The target is a PqqD family protein from Chloroflexota, and the sequence shown may be a single domain of it. The site is largely helical: an acidic stretch carrying glutamate and glutamine side chains, and the end of a second helix running into a loop, where hydrophobic residues lie among aspartates and an arginine. The binder is an antibody Fv. All structures and binding outcomes here are computed, and none comes from an experiment.

Target sequence: MLKLRESIIVKSVGDEGIIVDMEKGQYISLNQTALEMIEAMRKSVDRKEVVLRLLDLMDVGRDTLEHDLNALCGRLIELDLVVEE

Starting design: VH: EVQLQESGPSLVKPSQTLSLTCSVTGDSITSNAWSWIRKFPGNKLEYMGYIGRYGRTSYHPSLKSRISITRDTSKNQYYLQLNSVTTEDTATYYCARKSGDYWGQGTSVTVSS VL: DIVLTQSPATLSVTPGDSVSLSCRASQSVSNLLHWYQQKSHESPRLLIKYATTLMSGIPSRFSGSGSGTDFTLSINSVETEDFGMYFCQQLNSTPRTFGGGTKLEIK

Co-folded model of the target and the binder:
Amino acid sequence: MLKLRESIIVKSVGDEGIIVDMEKGQYISLNQTALEMIEAMRKSVDRKEVVLRLLDLMDVGRDTLEHDLNALCGRLIELDLVVEE
Amino acid sequence: EVQLQESGPSLVKPSQTLSLTCSVTGDSITSNAWSWIRKFPGNKLEYMGYIGRYGRTSYHPSLKSRISITRDTSKNQYYLQLNSVTTEDTATYYCARKSGDYWGQGTSVTVSS
Amino acid sequence: DIVLTQSPATLSVTPGDSVSLSCRASQSVSNLLHWYQQKSHESPRLLIKYATTLMSGIPSRFSGSGSGTDFTLSINSVETEDFGMYFCQQLNSTPRTFGGGTKLEIK
């Protein structure tokens, strides 16, 4: 399962969020859906739990949720913000 | 212990706006997602929509043109506004934590002339 | 919309009987189905999440089974406090929908 690197800080500001990479000094803007996904990833032991937690928090179909989670994970990998566990 | 309580009018005239308040104690409304559900005469339940932890809303497609769910985080309250009501909106309205584990007691609303 | 059909509509039993309540979905909902109880003049109470997970504080005489389209709520040795309405809810597809309910009543 993918986990955020320990040097990464996730903060919410109002209805938006940011990822702060303390080592690289970069910022990534997050919408509310991405915030929900990242927080679920941090609180969960596996992908199955991530999906179930997100279904408690959002009204999305399971297939749309799985697609969006894959897209987010792909973006996090491209930005070198996560490690495989 | 998390508790939810609905409040608002029990009688609303057709074409008016139904406004309900849900007061939440024992949990912060910014820590979870919160929904409105209604039960029609005849025991039919309908999920109306929700407001998320960061203020995002999502609504049942049949209500999307008339519904608004908002919140006041300082009062730990969230609200239902349903515009242009008809007698078909007569129901018991519940607020609930979106996960389904806590519900308010329900408030009966009649839409009648 | 996914239609959930609950059967029977009414189930009359004597305390101590064991019963099964059915919920059938018009298409697969995987295991994304909840069961609620609603007694007279009370709000709904979540009994079982995700087809099989018993909520904290719910008696072990309640259990859920099934996946896909066919789901069952079982009550072993019904007690007097169990009488009331039972609803299933699917979470697999938007909009989320409820079944029409089963009334469990004393014979």

Numbering runs sequentially along each chain. Binder residues are marked VH or VL, and unmarked residues belong to the target. The starting design is the initial lead.

We begin with two replacements, VL asparagine 31 to glutamate and VL asparagine 92 to histidine. The first asparagine only grazes Arg62, while the second makes a backbone-to-backbone hydrogen bond with it. Adding the pair should make binding tighter, and this variant becomes the current lead. VL Glu31 forms a salt bridge with Arg62, and VL His92 keeps the backbone bond while packing against the arginine, although VH Tyr50 loses a bond to the Asp59 backbone. Either new contact could account for the gain.

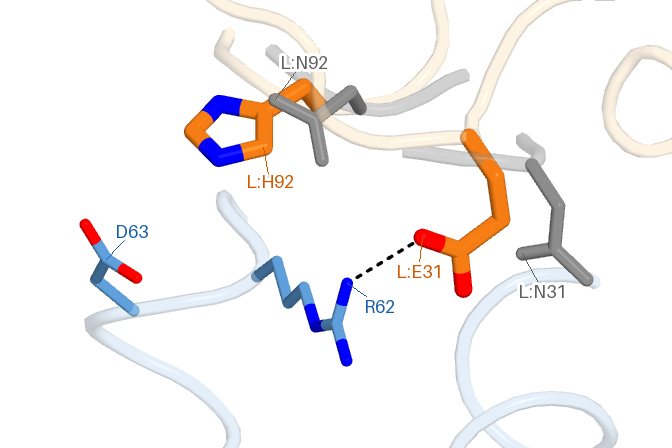
VL asparagine 31 to glutamate and VL asparagine 92 to histidine near Arg62 and Asp63, with old side chains gray, new ones orange and target residues blue. Each close-up shows one of several predicted models, with close polar atoms joined by dashes; the text follows the consensus of the predictions, so the two can differ.

Next is VH glycine 52 to proline, in CDR-H2, where the glycine lightly brushes Leu57. Under this replacement, predicted binding is far worse. No reliable complex emerges, so there are no new contacts to read. Proline restricts the backbone and may distort the loop carrying VH Arg53 and VH Tyr54.

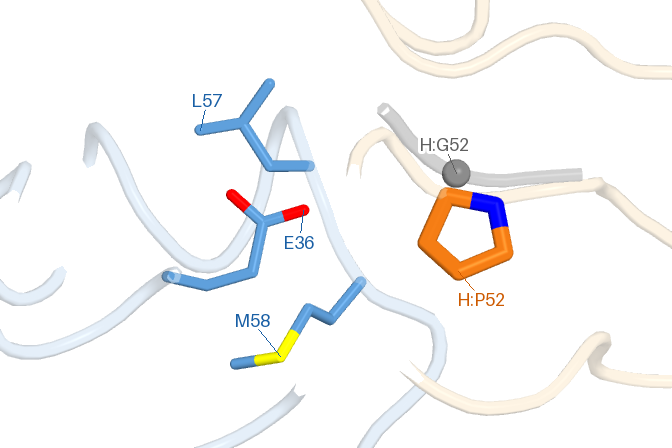
VH glycine 52 to proline, laid onto the earlier pose, with Glu36, Leu57 and Met58.

The binder is then changed by VL leucine 32 to valine, at a CDR-L1 position packed against Leu55 and Arg62. What follows is a predicted impairment. Valine loses Leu55 and scarcely reaches Arg62, and VH packing on Leu57, Met58 and Asp59 loosens despite some new contacts elsewhere. The shorter side chain probably underfills this spot.

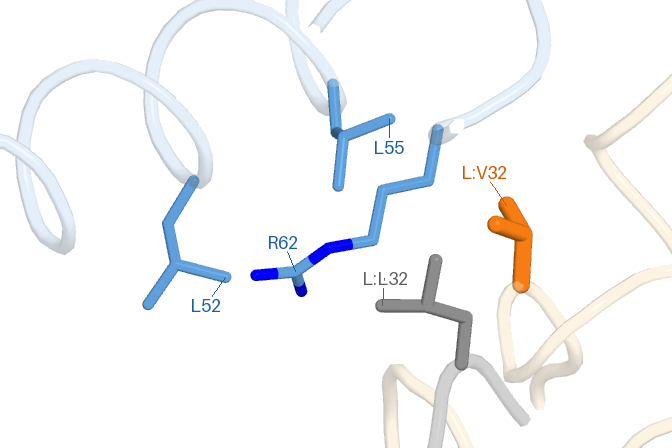
VL leucine 32 to valine, with Leu52, Leu55 and Arg62.

Another variant combines VH tyrosine 54 to asparagine with VL tyrosine 50 to valine. The VH tyrosine lies across Gln32, Leu35 and Glu36 and hydrogen-bonds to Gln32 and Glu39; the VL tyrosine rests on Leu52 and bonds to Asp56. On this prediction, the pair would make binding weaker. VH Asn54 holds only Gln32, and VL Val50 only Leu52. New bonds to Asp59 apparently do not repay the lost contacts, though the cost cannot be divided between the replacements.

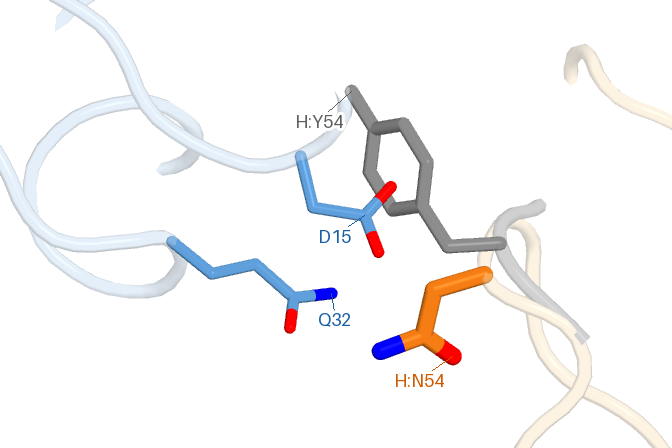
VH tyrosine 54 to asparagine, with the old binder laid onto the new pose, near Asp15 and Gln32.

In CDR-L3 we try VL threonine 94 to valine, where the threonine sits against Asp59 and Val60. This should tighten binding, and the variant takes over as the current lead. Valine keeps both contacts, and VL Arg96 gains a hydrogen bond to the Val60 backbone. Exchanging a hydroxyl for a methyl preserves the shape and plausibly suits the nonpolar Val60.

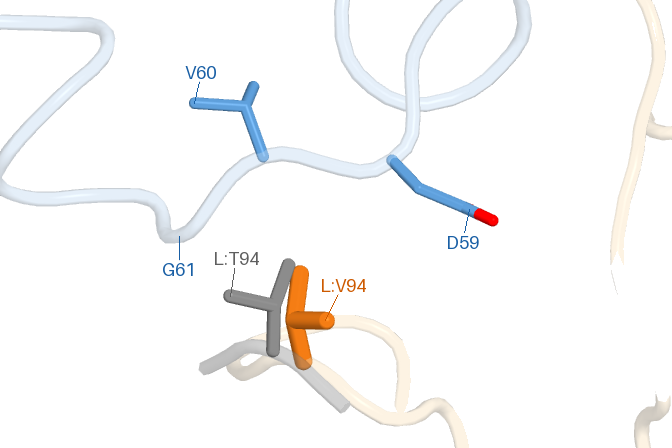
VL threonine 94 to valine, with Asp59, Val60 and Gly61.

VH arginine 53 to tyrosine comes together with VH serine 99 to asparagine. The arginine forms a salt bridge with Glu36 and packs on Leu57, close to the like-charged Lys43; the serine touches Asp56. With both replacements, modelled binding is much worse, and the complex cannot be placed with confidence. Losing the salt bridge is one possible cause, and crowding at Asp56 another.

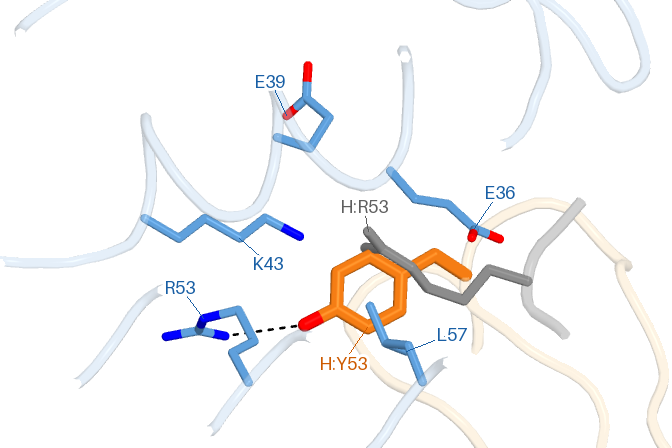
VH arginine 53 to tyrosine, with the target's Glu36, Glu39, Lys43 and Leu57.

The next change is VH serine 58 to aspartate, at a residue in marginal contact with Asp59. The predicted result is impaired binding. The aspartate is just as peripheral, but VH Lys98 loses its bonds to the Leu55 and Met58 backbone. Repulsion from Asp59 may be shifting the fit.

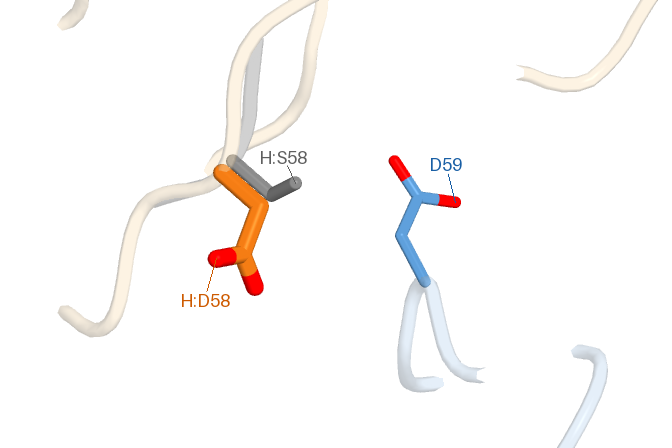
VH serine 58 to aspartate, with Asp59.

VH arginine 53 to serine, made alone, revisits the residue that bridges to Glu36 and leans on Leu57. On this prediction, it would make binding far weaker, with no dependable pose. Serine has neither the charge nor the reach of arginine. As tyrosine is also uncharged, both results suggest that this acidic patch wants a long cation, even with Lys43 nearby.

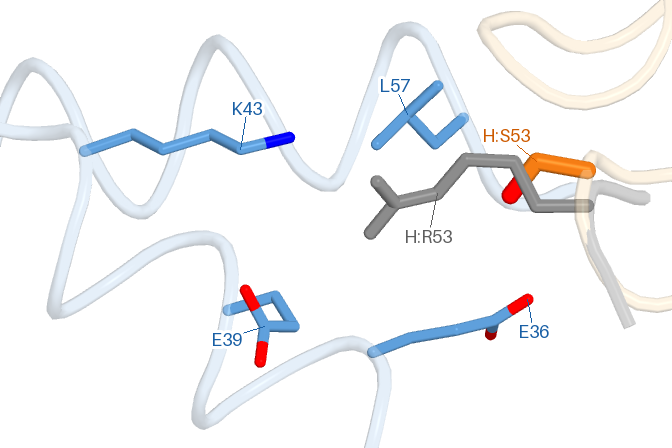
VH arginine 53 to serine, with Glu36, Glu39, Lys43 and Leu57.

In CDR-H1 comes VH alanine 33 to valine, where the alanine's methyl meets Leu57. Adding this replacement should make binding much weaker. Valine still packs on Leu57, but VH Lys98 loses contact with Asp56 and Leu57 and its bond to Leu55. The extra bulk probably pushes this part of the interface apart.

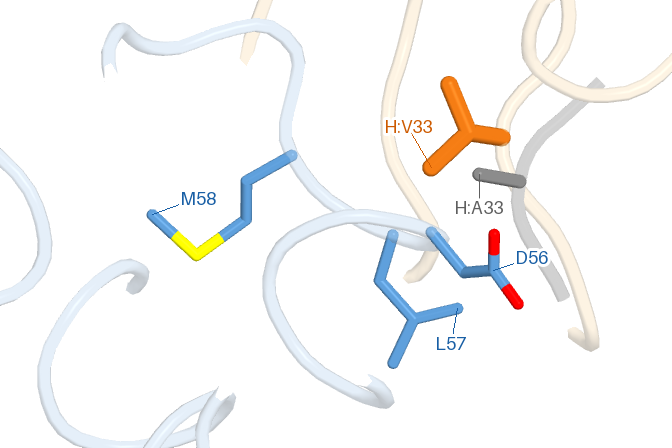
VH alanine 33 to valine, with Asp56, Leu57 and Met58.

We then pair VH serine 99 to aspartate with VL leucine 32 to arginine. The serine adjoins Asp56, and the leucine contacts Leu55 and Arg62. Under these replacements, computed binding is far worse, and no credible pose is found. Each would put a charge beside a like charge on the target, so either could be responsible.

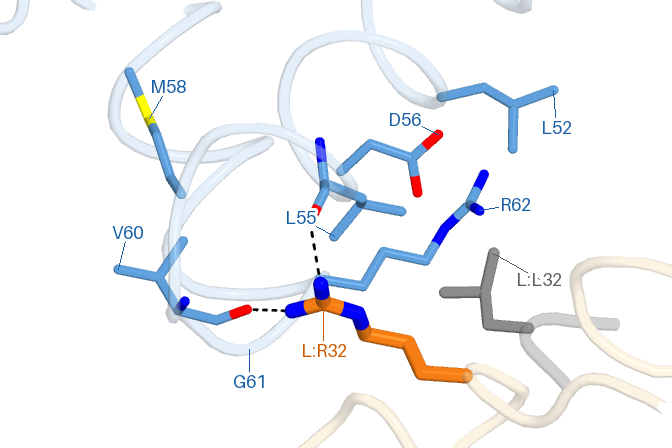
VL leucine 32 to arginine, with Leu52, Leu55, Asp56 and Arg62.

The binder is next changed by VL leucine 32 to phenylalanine and VL valine 94 to phenylalanine. The leucine lies against Leu55 and Arg62, the valine against Asp59 and Val60. What follows is severe predicted impairment, with the binding geometry left uncertain. One or both rings may be too large for the space.

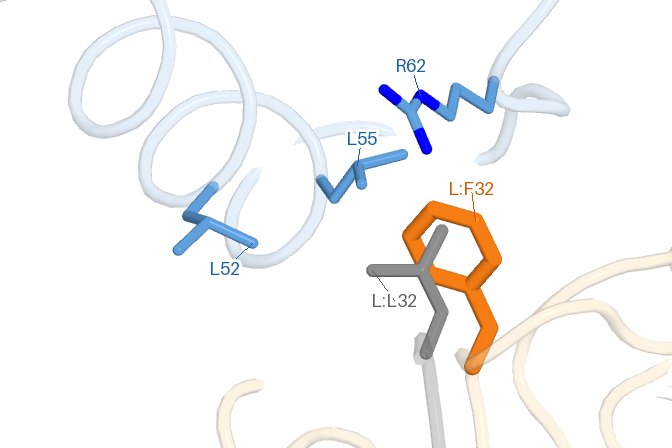
VL leucine 32 to phenylalanine, with Leu52, Leu55 and Arg62.

In CDR-H3 we try VH lysine 98 to phenylalanine. The lysine runs along Asp56 through Asp59, bonds to the Leu55 and Met58 backbone, and forms a salt bridge with Asp59. On this prediction, the replacement would make binding stronger, and it joins the current lead. The ring keeps the packing and gives up the polar bonds. VH Tyr50 now bonds to the Leu57 backbone and VH Ser58 to Asp59, while VL Arg96 loses its links to Asp59 and Val60. Covering this stretch with a nonpolar surface is probably worth more than burying a charge against it.

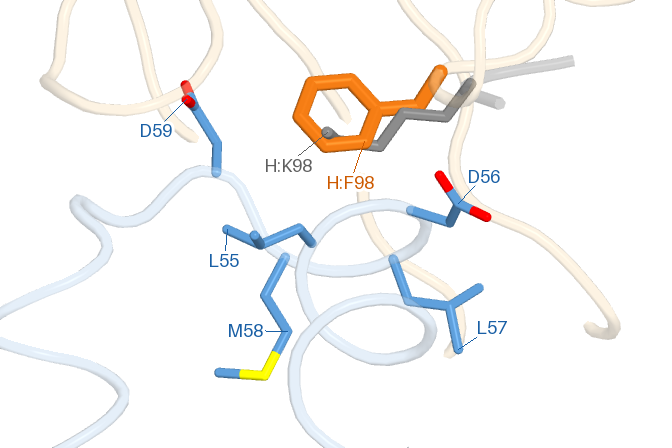
VH lysine 98 to phenylalanine, with Leu55 through Asp59.

VL tyrosine 50 to threonine replaces a CDR-L2 ring that packs on Leu52 and bonds to its backbone and to Asp56. This should leave binding about the same, so the current lead stands. Threonine hardly reaches Leu52, and the contacts do not explain why so little is lost. The result hints that VH Tyr54 mattered more in the earlier double replacement of tyrosines.

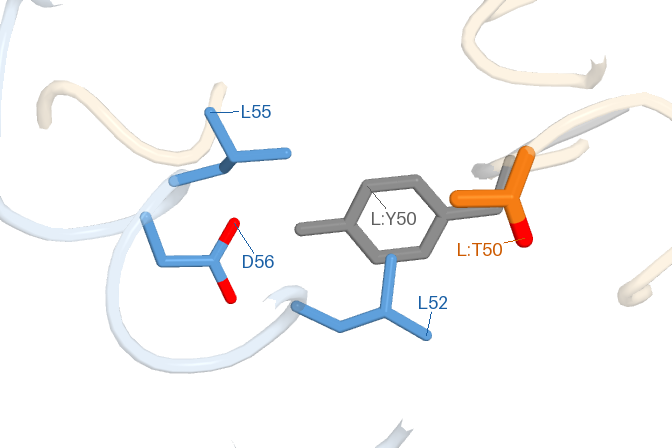
VL tyrosine 50 to threonine, with Leu52, Leu55 and Asp56.

VH tyrosine 54 to leucine is combined with VL tyrosine 50 to aspartate. The former tyrosine covers Gln32, Leu35 and Glu36 and bonds to Glu39, and the latter engages Leu52 and Asp56. Under this pair, predicted binding is far worse, without a trustworthy pose. Leucine cannot make the Glu39 bond, and aspartate would face Asp56; both are plausible causes.

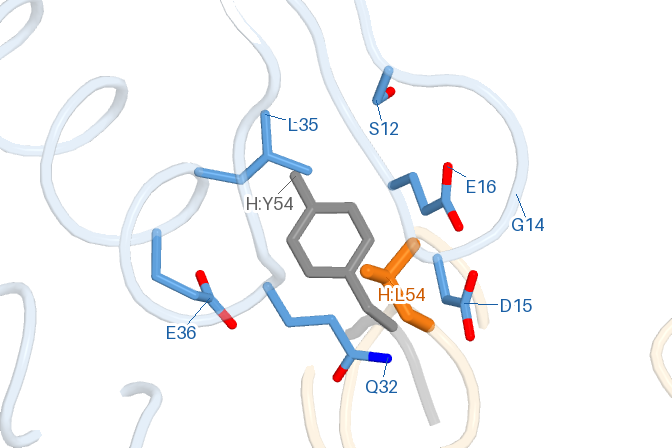
VH tyrosine 54 to leucine, laid onto the earlier pose, with Gln32, Leu35 and Glu36.

The binder is changed by VL valine 94 to isoleucine, at the contact with Asp59 and Val60. The prediction is essentially no net effect, and valine stays. Isoleucine touches the same two residues, so its extra carbon seems to find nothing useful.

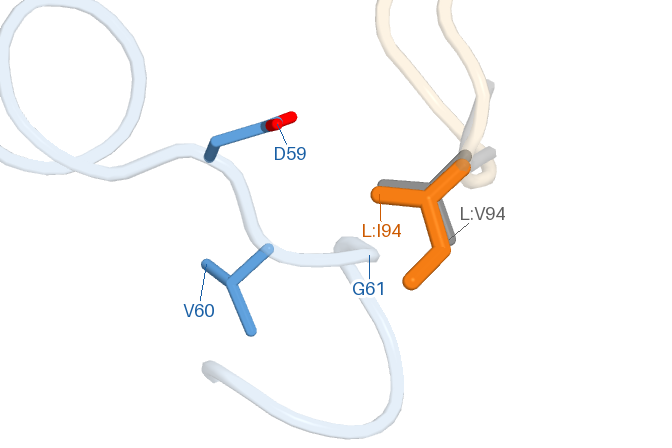
VL valine 94 to isoleucine, with Asp59, Val60 and Gly61.

VL leucine 32 to tyrosine is tried with VL arginine 96 to glycine. The leucine packs on Leu55 and Arg62, and the arginine bonds to the Leu55 backbone. On this prediction, the two would make binding far weaker, and no convincing complex forms. The ring may crowd the site, or removing the arginine may leave a cavity.

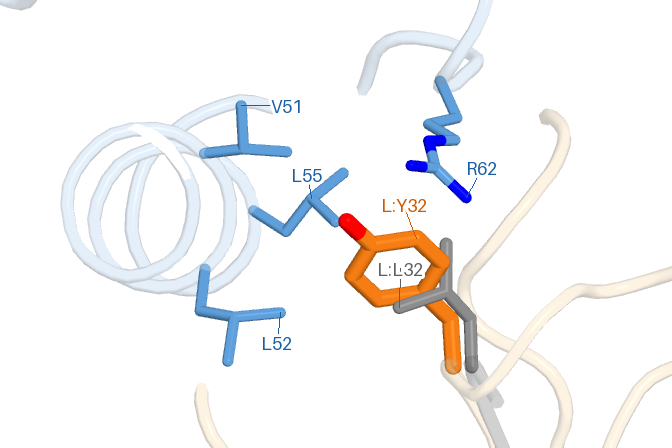
VL leucine 32 to tyrosine, laid onto the earlier pose, with Val51, Leu52, Leu55 and Arg62.

The best design overall carries VH Phe98 with VL Glu31, His92 and Val94. It is predicted to bind far better than the start, and its interface is modelled with confidence.

Final design: VH: EVQLQESGPSLVKPSQTLSLTCSVTGDSITSNAWSWIRKFPGNKLEYMGYIGRYGRTSYHPSLKSRISITRDTSKNQYYLQLNSVTTEDTATYYCARFSGDYWGQGTSVTVSS VL: DIVLTQSPATLSVTPGDSVSLSCRASQSVSELLHWYQQKSHESPRLLIKYATTLMSGIPSRFSGSGSGTDFTLSINSVETEDFGMYFCQQLHSVPRTFGGGTKLEIK

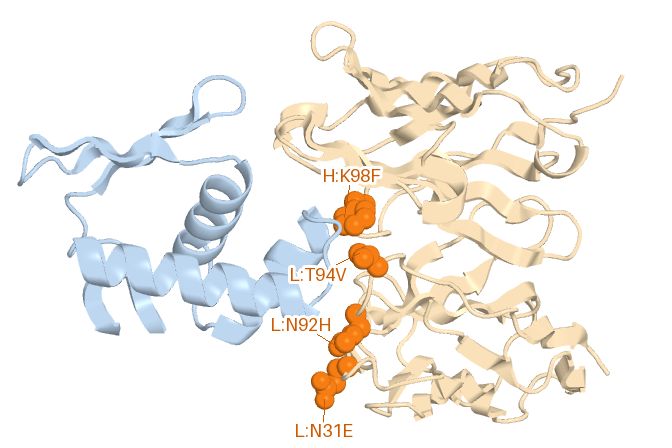
The whole final complex, with the target pale blue, the binder pale orange and side chains that differ from the start as orange spheres.

The predictions favor a binder that fits closely around Leu55 through Val60, with an aromatic ring at VH 98, a small alanine at VH 33 and valine or isoleucine at VL 94. Leucine is the best of the residues tried at VL 32. The acidic helix appears to want arginine at VH 53 and, less certainly, tyrosine at VH 54. Around Arg62, VL Glu31 and His92 are favored as a pair, though the glutamate's salt bridge is absent from the final model. VL 50 tolerates a smaller neutral side chain. The predictions argue against proline at VH 52, added bulk at VH 33 and an acid beside Asp59, and, from paired replacements only, against acids facing Asp56 and large or positive residues at VL 32.